The starting design was an antibody Fv, a heavy and a light variable domain, set against a DJ-1/PfpI family protein from Gammaproteobacteria. All the structures and binding effects we will look at were computed, and none was measured.

The target: MKKVILFLCQGLEEYEASAFTDAIGWTTTYGMEPVELVTVGLRKKVKCAWNFTIEPEYQLDEIDGDSFDAIAIPGGMSRAGFYEDAFDERLVSLIRKFNNQNKIIASVCVGALPVAKSGALCE

The starting design: VH: EVQLVESGGGLVQPGGSLRLSCATSGYTYKEYWIHWMRQAPGKGLEWVAGIDPEDNLKSHNQRFMDRFTISVDKSTSTAYMQMNSLRAEDTAVYYCARKVRLESDDYSRSVVVWGQGTLVTVSS VL: DIQMTQSPSSLSASVGDRVTITCRASQDILIFLNWYQQKPGKAPKLLIYYTSRLPSGVPSRFSGSGSGTDYTLTISSLQPEDFATYYCQQDLVTAWTFGQGTKVEIK

Folding the sequences together gives this model.
Amino acid sequence: MKKVILFLCQGLEEYEASAFTDAIGWTTTYGMEPVELVTVGLRKKVKCAWNFTIEPEYQLDEIDGDSFDAIAIPGGMSRAGFYEDAFDERLVSLIRKFNNQNKIIASVCVGALPVAKSGALCE
Amino acid sequence: EVQLVESGGGLVQPGGSLRLSCATSGYTYKEYWIHWMRQAPGKGLEWVAGIDPEDNLKSHNQRFMDRFTISVDKSTSTAYMQMNSLRAEDTAVYYCARKVRLESDDYSRSVVVWGQGTLVTVSS
Amino acid sequence: DIQMTQSPSSLSASVGDRVTITCRASQDILIFLNWYQQKPGKAPKLLIYYTSRLPSGVPSRFSGSGSGTDYTLTISSLQPEDFATYYCQQDLVTAWTFGQGTKVEIK
């Protein structure tokens, strides 16, 4: 079973996060290799771009990233506070660790910004 | 392959201090957390603290936070735990442990490796 | 803190017996559960990781299962070398927590 962090930045677009959650839900339904998805954020409550308010299961500073195989980072809108969370040094450091450990890093749209800041795209 | 070696244990009087070391050898990835556990005689395992060498993020068991301080030297892959104001109930074997990635194409092959332990005895 | 509760705290069994040890977490730990075997005077040895995976060299008589808050270690046919203390441990969060331990003794 693969273990995945779904990272929920402030201001994320709900559709981009749901693309990850739906894909994983369908893998379980169709009997594919199961994936355990854990939602992680920097805030107790995340206000999404289109007025959903969601609660990550865990905060970034409490999760044991060493136990995971992949991180997925949905994009969001700058006016909704996305860049404040996306450029958080703790998130960037976690992505760098995943890259150095040869783990999977997945991103959508501007969710690639913390990946670029981590240095993972520069090799 | 990867080995962890604790050192710095010994006999100390109540109120005293000790500094434990956890040296990692054979390790190629310096980003994995280093954790300290302890086990009092005849008792179970208890997590004490951990540190992420990547950014020095620390996590402490609230029971020990103001008496035990963890640090890491990234260049030597060595973690330290400074133990102050020691009490008789701190008598235990202290272990360090760390996840290591096994050579595999399977991402879930990260296993925990423990050191042999170092005994701390707090007694008059 | 995520509290881990093992049951039973000790048991007596004969060689060849099937042994079952349970571990309950105070909250959903999402399969992030390890089992350790510890013999007197030795460091704990990883027996099972991620609930059900066996490291190389661990005999197939050991198996793990569970989800959510409830997890189980099973020894299908107890061997003389399996008399030890067993601990569950969660690694979902960096503040690792262990069960109180289950001592498996010879009958």

I will number each chain sequentially, without an antibody numbering scheme. Binder residues are labelled heavy or light, and all others belong to the target.

Both chains met the target's acidic stretch from Glu62 to Ser67. Light CDR3 ran along it, making backbone hydrogen bonds with Glu62 and Asp64 and packing against Tyr58, Ile63 and Phe68. Heavy CDR1 and CDR2 lay against the helix bearing Arg96, Lys97 and Gln101, while light CDR1 and CDR2 reached the target's N-terminal end.

## Design 1: heavy 54 and light 91

We begin with heavy p.Glu54Leu/light p.Asp91His. Heavy Glu54 formed a salt bridge with Arg96 and packed on Lys97. Light Asp91 hydrogen-bonded to Ser67, but sat close to the like charge of Asp64.

The variant was predicted to outperform the starting design and became our working design. Heavy Leu54 packed against Arg96 and Lys97, while heavy Asp55 took over the salt bridge. Light His91 kept the bonds to Ser67 without the negative charge. Relief of repulsion and nonpolar packing may both have helped, though we cannot separate them.

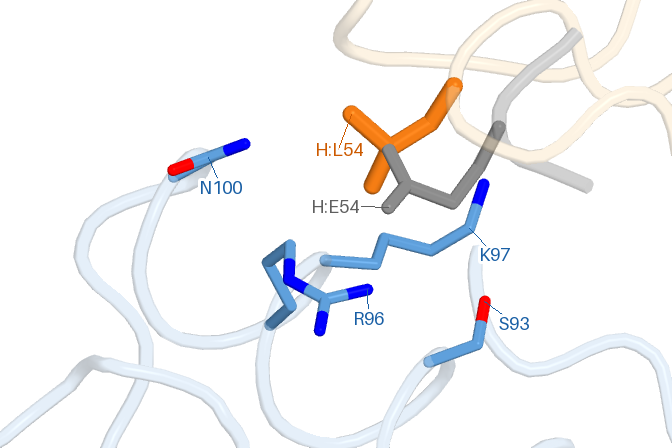
Heavy p.Glu54Leu near Arg96 and Lys97, with the old side chain gray, the new one orange and target residues blue. These views use one predicted model apiece and draw its polar contacts as dashes; only those that persist from model to model count as bonds in the text.

## Design 2: heavy 31 and 99

Next came heavy p.Glu31Lys/p.Lys99Gly. In the working design, heavy Glu31 packed on Gln101 and bonded to it through the backbone. Heavy Lys99 paired with Asp64 and touched Asp66 and Ser67.

Predicted engagement of the target waned sharply. The model could not place this variant reliably, so we had no contacts to read. A positive charge near Lys97 might have been unwelcome, and glycine might have loosened heavy CDR3.

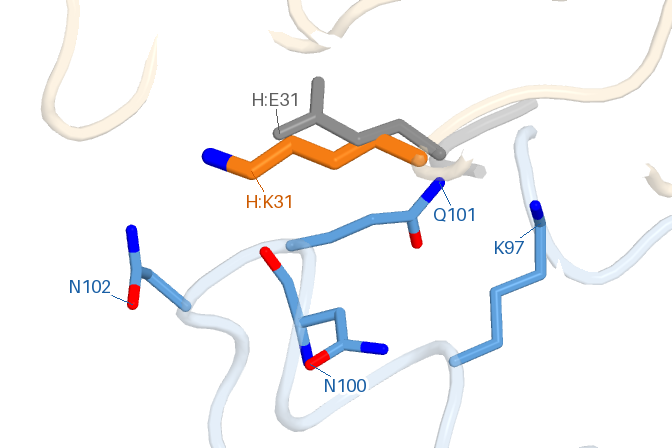
Heavy p.Glu31Lys with Lys97, Asn100, Gln101 and Asn102.

## Design 3: heavy 32 and 108

In heavy p.Tyr32Arg/p.Ser108Thr, the original tyrosine lay against Asp66 and Gln101, and the serine hydrogen-bonded to Asp69.

In the predictions, this behaved as a severely compromised binder, again with no trustworthy pose. Trading a flat ring for a flexible, charged chain may have cost packing, but the added branch at heavy 108 could also have mattered.

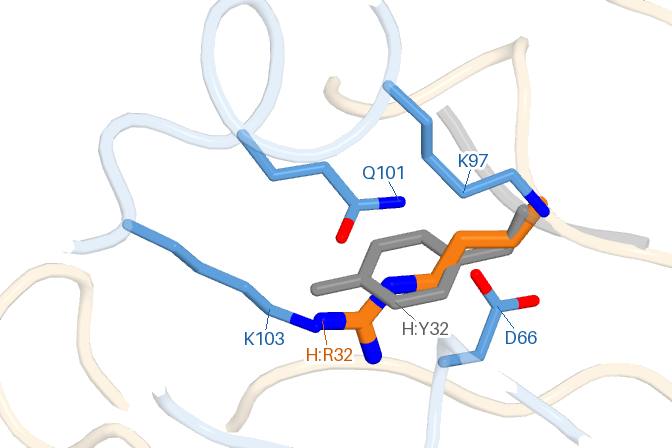
Heavy p.Tyr32Arg with Asp66, Lys97, Gln101 and Lys103.

## Design 4: light 94 and 96

Now take light p.Thr94Tyr/p.Trp96Arg. Light Thr94 hydrogen-bonded to the backbones of Glu62 and Ile63, and light Trp96 to Asp64.

The modelled interaction was greatly weakened, and the binder's position was uncertain. Arginine might seem a natural partner for Asp64, but it may have been unable to replace the tryptophan's rigid bulk. Alternatively, tyrosine may have crowded the neighbouring backbone.

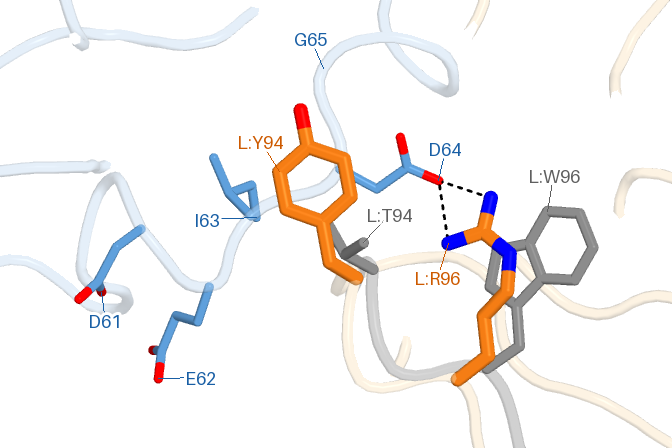
Light p.Thr94Tyr/p.Trp96Arg beside the stretch from Asp61 to Gly65.

## Design 5: heavy 31 and light 93

Heavy p.Glu31Asp/light p.Val93Leu shortened one side chain and lengthened another. The glutamate rested on Gln101, and the valine on Tyr58 and Glu62.

Set against the working design, its predicted binding was far superior, and we carried both mutations forward. Heavy Asp31 hydrogen-bonded to Asn100 and, through its backbone, to Lys97 and Gln101. Light Leu93 packed on Glu62 alone, and heavy Arg101 came to rest on Asn102. The shorter acid plausibly fitted the helix better, although the credit belongs to the pair.

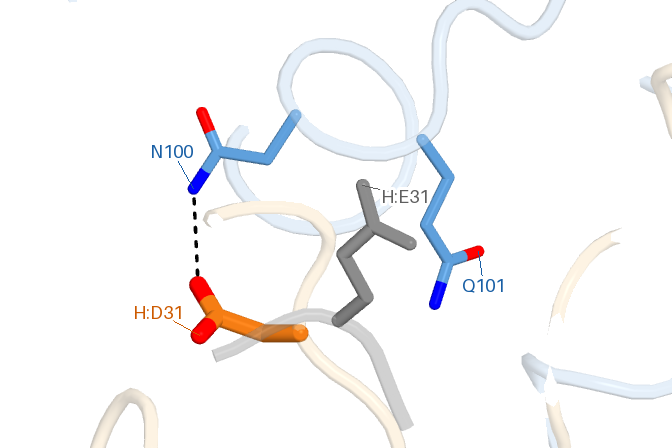
Heavy p.Glu31Asp with Asn100 and Gln101.

## Design 6: light 50

Light p.Tyr50Trp was a single mutation. By this stage, the tyrosine packed on Ser67 and hydrogen-bonded to its backbone.

If tested, the variant would be expected to come out far behind the working design. The tryptophan packed on Lys3 instead, leaving Ser67, and heavy Arg101 lost its packing on Asn102. Being aromatic was evidently not enough, and the tyrosine's size and hydroxyl probably suited this spot.

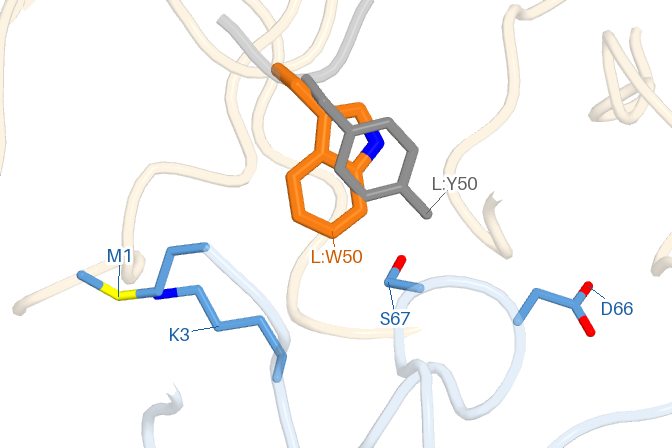
Light p.Tyr50Trp with Met1, Lys3, Asp66 and Ser67.

## Design 7: light 50 and 92

Light p.Tyr50Val/p.Leu92Val changed that same partner of Ser67, along with a leucine that packed among Tyr58, Ile63 and Phe68 and bonded to the Asp64 backbone.

The variant was predicted to underperform the working design by a wide margin. Light Val50 made no lasting contact. Light Val92 kept the backbone bond and Tyr58, but lost Ile63 and Phe68. Both valines were probably too short, and either could have driven the result.

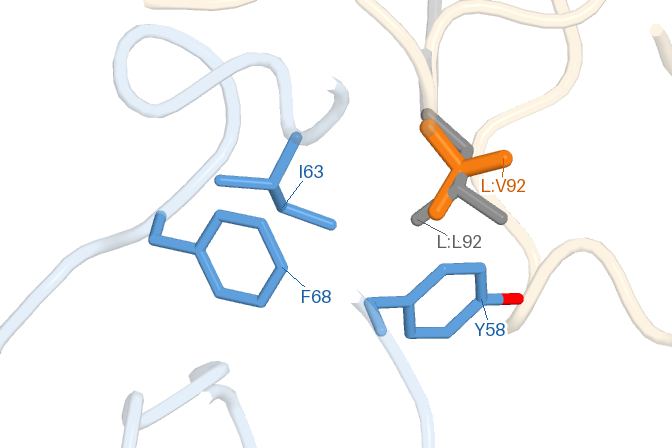
Light p.Leu92Val with Tyr58, Ile63 and Phe68.

## Design 8: light 94

With light p.Thr94Pro, we return to the threonine that bonded to the backbones of Glu62 and Ile63.

Computed engagement fell steeply. The binder adopted a different pose, in which the proline had no stable partner. Proline lacks an amide hydrogen and restricts the backbone, so it likely disrupted the pairing of light CDR3 with the target.

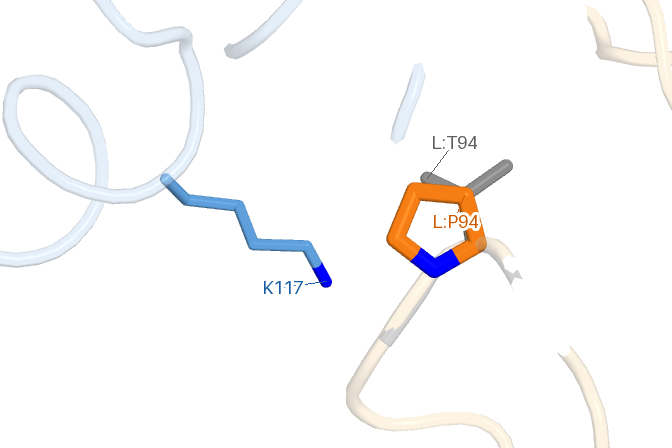
Light p.Thr94Pro with Lys117, the earlier binder overlaid on the variant's pose.

## Design 9: heavy 107 and light 30

Next was heavy p.Tyr107Phe/light p.Leu30Ala. The tyrosine had no consistent contact in the working design, whereas the leucine packed on Val38 and Tyr58.

This behaved as a compromised binder in the predictions. Heavy Phe107 only grazed Asp69, and light Ala30 touched Glu36 in place of the leucine's partners. Heavy Arg109 also lost its salt bridge to Asp69. Reduced hydrophobic packing is a reasonable explanation, but the shift in heavy CDR3 may have contributed.

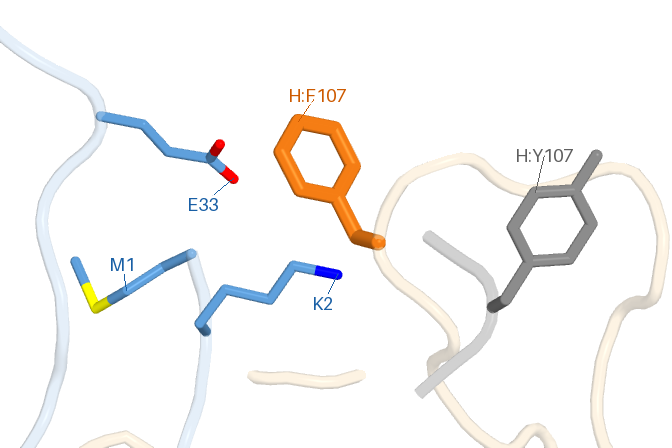
Heavy p.Tyr107Phe with Met1, Lys2 and Glu33, the earlier binder overlaid on the variant's pose.

## Design 10: heavy 101 and 109

Heavy p.Arg101Tyr/p.Arg109Tyr replaced two arginines in CDR3. The first bonded to the Gln101 backbone and packed on Asn102. The second bonded to the Met1 backbone and formed a salt bridge with Asp69.

The predicted interaction was weakened. Heavy Tyr101 found no regular partner, and heavy Tyr109 merely brushed Met1. These polar sites seemed to suit arginine's reach, charge and hydrogen-bond donors.

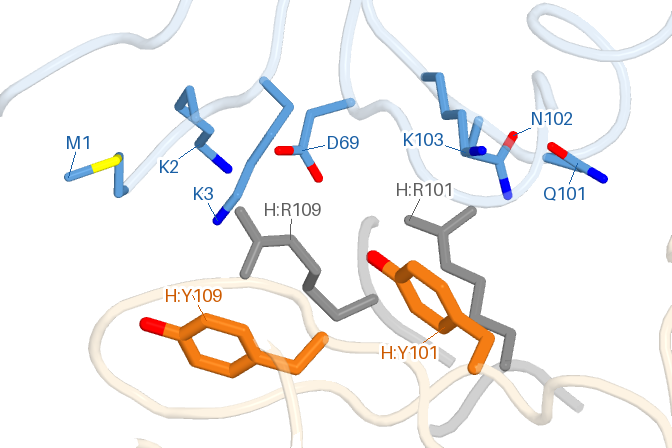
Heavy p.Arg101Tyr/p.Arg109Tyr with Met1, Asp69, Gln101 and Asn102.

## Design 11: heavy 29 and light 50

In heavy p.Tyr29Phe/light p.Tyr50Ile, the heavy tyrosine had only skimmed Asn100, while the light one held Ser67.

Compared with the working design, modelled binding was far inferior. Neither new residue stayed in contact with the target. Every replacement of light Tyr50 had now lost Ser67, which made that the likelier cause, although the heavy mutation was not tested alone.

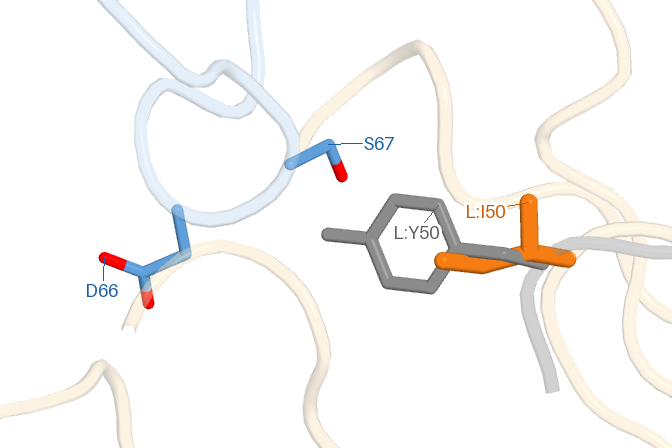
Light p.Tyr50Ile with Asp66 and Ser67.

## Design 12: light 91 and 93

Light p.His91Thr/p.Leu93His revisited two positions we had already changed. The histidine hydrogen-bonded to Ser67, and the leucine lay on Glu62.

In a test, we would expect this variant to finish well behind the working design. Light His93 still packed on Glu62, but light Thr91 lost Ser67 and scarcely reached Asp64. Across the interface, heavy Arg101 let go of Gln101 and Asn102. Losing Ser67 again seems a likely cause, though the two mutations were not separated.

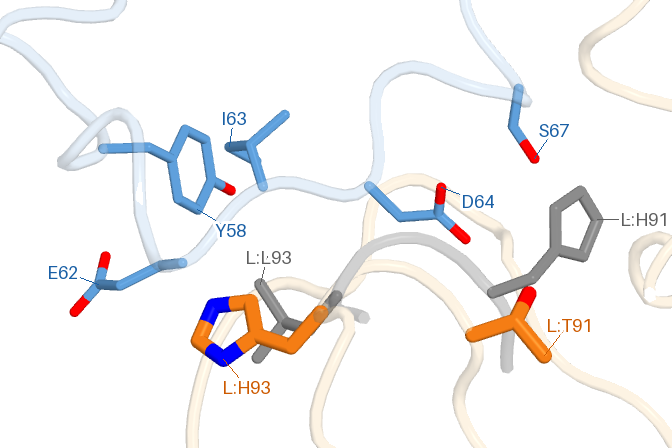
Light p.His91Thr/p.Leu93His with Tyr58, Glu62, Asp64 and Ser67.

## Design 13: heavy 30 and 99

Then came heavy p.Lys30His/p.Lys99Asn. Heavy Lys30 lightly touched Gln101, while heavy Lys99 formed a salt bridge with Asp64 and a hydrogen bond with Ser67.

The variant was predicted to perform much like the working design, which we kept. Heavy His30 had no steady contact, and heavy Asn99 just grazed Asp66. The salt bridge therefore appeared dispensable here, and its loss alone is a poor explanation for design 2. The contacts did not show why it cost so little.

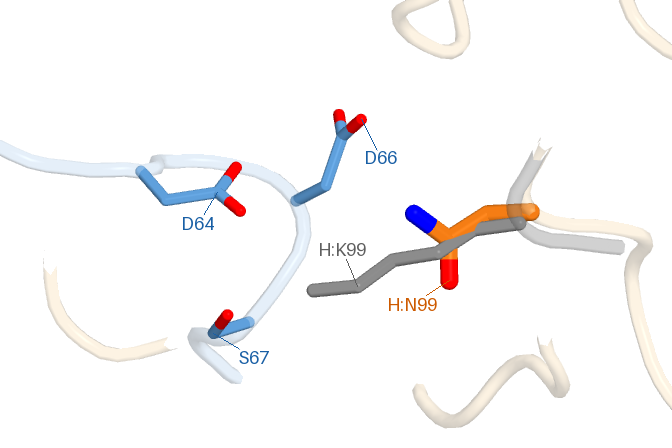
Heavy p.Lys99Asn with Asp64, Asp66 and Ser67.

## Design 14: light 94

Light p.Thr94Ile again changed the threonine bonded to the Glu62 and Ile63 backbones.

Predicted engagement intensified, and this became the working design. The isoleucine kept the backbone pairing with Glu62, gave up the bond to Ile63, and packed against Glu62, Ile63 and Asp64. It is branched like threonine, so it probably preserved the loop's shape while adding nonpolar surface, something proline and perhaps the bulkier tyrosine could not manage.

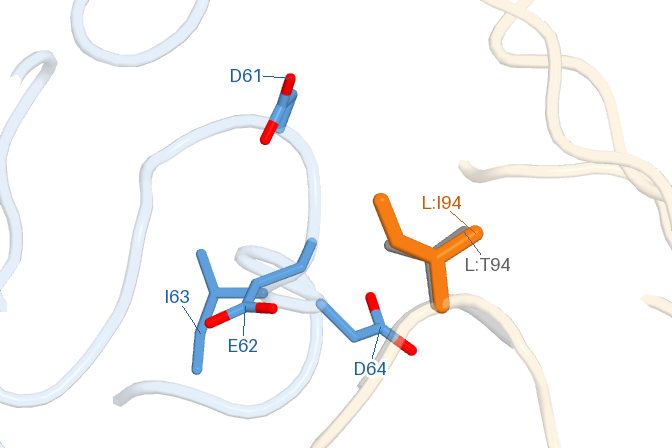
Light p.Thr94Ile with Asp61, Glu62, Ile63 and Asp64.

That made design 14 the best overall, with a confidently modelled interface and predicted binding far better than at the start. It carried heavy p.Glu31Asp/p.Glu54Leu and light p.Asp91His/p.Val93Leu/p.Thr94Ile.

The final design: VH: EVQLVESGGGLVQPGGSLRLSCATSGYTYKDYWIHWMRQAPGKGLEWVAGIDPLDNLKSHNQRFMDRFTISVDKSTSTAYMQMNSLRAEDTAVYYCARKVRLESDDYSRSVVVWGQGTLVTVSS VL: DIQMTQSPSSLSASVGDRVTITCRASQDILIFLNWYQQKPGKAPKLLIYYTSRLPSGVPSRFSGSGSGTDYTLTISSLQPEDFATYYCQQHLLIAWTFGQGTKVEIK

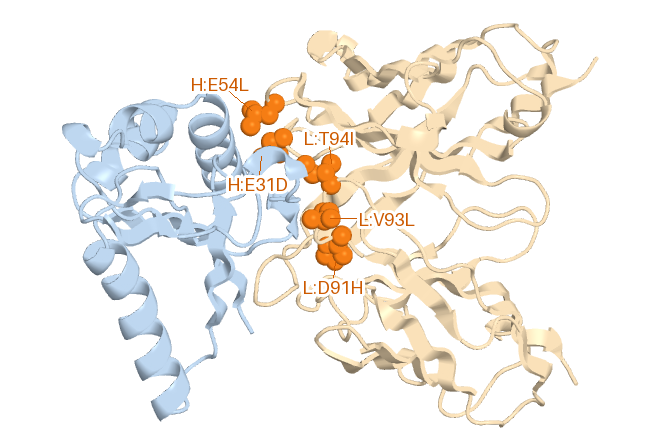
The final complex, with the target pale blue, the binder pale orange and side chains that differ from the start as orange spheres.

So what did this target want? The predictions favored a light CDR3 that paired its backbone with Glu62 and Asp64 and presented aliphatic side chains: isoleucine at light 94 and, on evidence from paired mutations, leucine at light 92 and 93. They favored hydrogen bonds to Ser67 from tyrosine at light 50 and histidine at light 91.

Around that core, the support also came from paired mutations. It favored aspartate at heavy 31, leucine at heavy 54 and light 30, and arginine at heavy 101 and 109, along with keeping heavy Tyr32 and light Trp96. Heavy 99 appeared to tolerate losing its charge.

The predictions argued most clearly against proline at light 94 and against replacing light Tyr50. More tentatively, they discouraged an acid at light 91, lysine at heavy 31, glycine at heavy 99, and shortening the leucines that covered Val38, Tyr58, Ile63 and Phe68.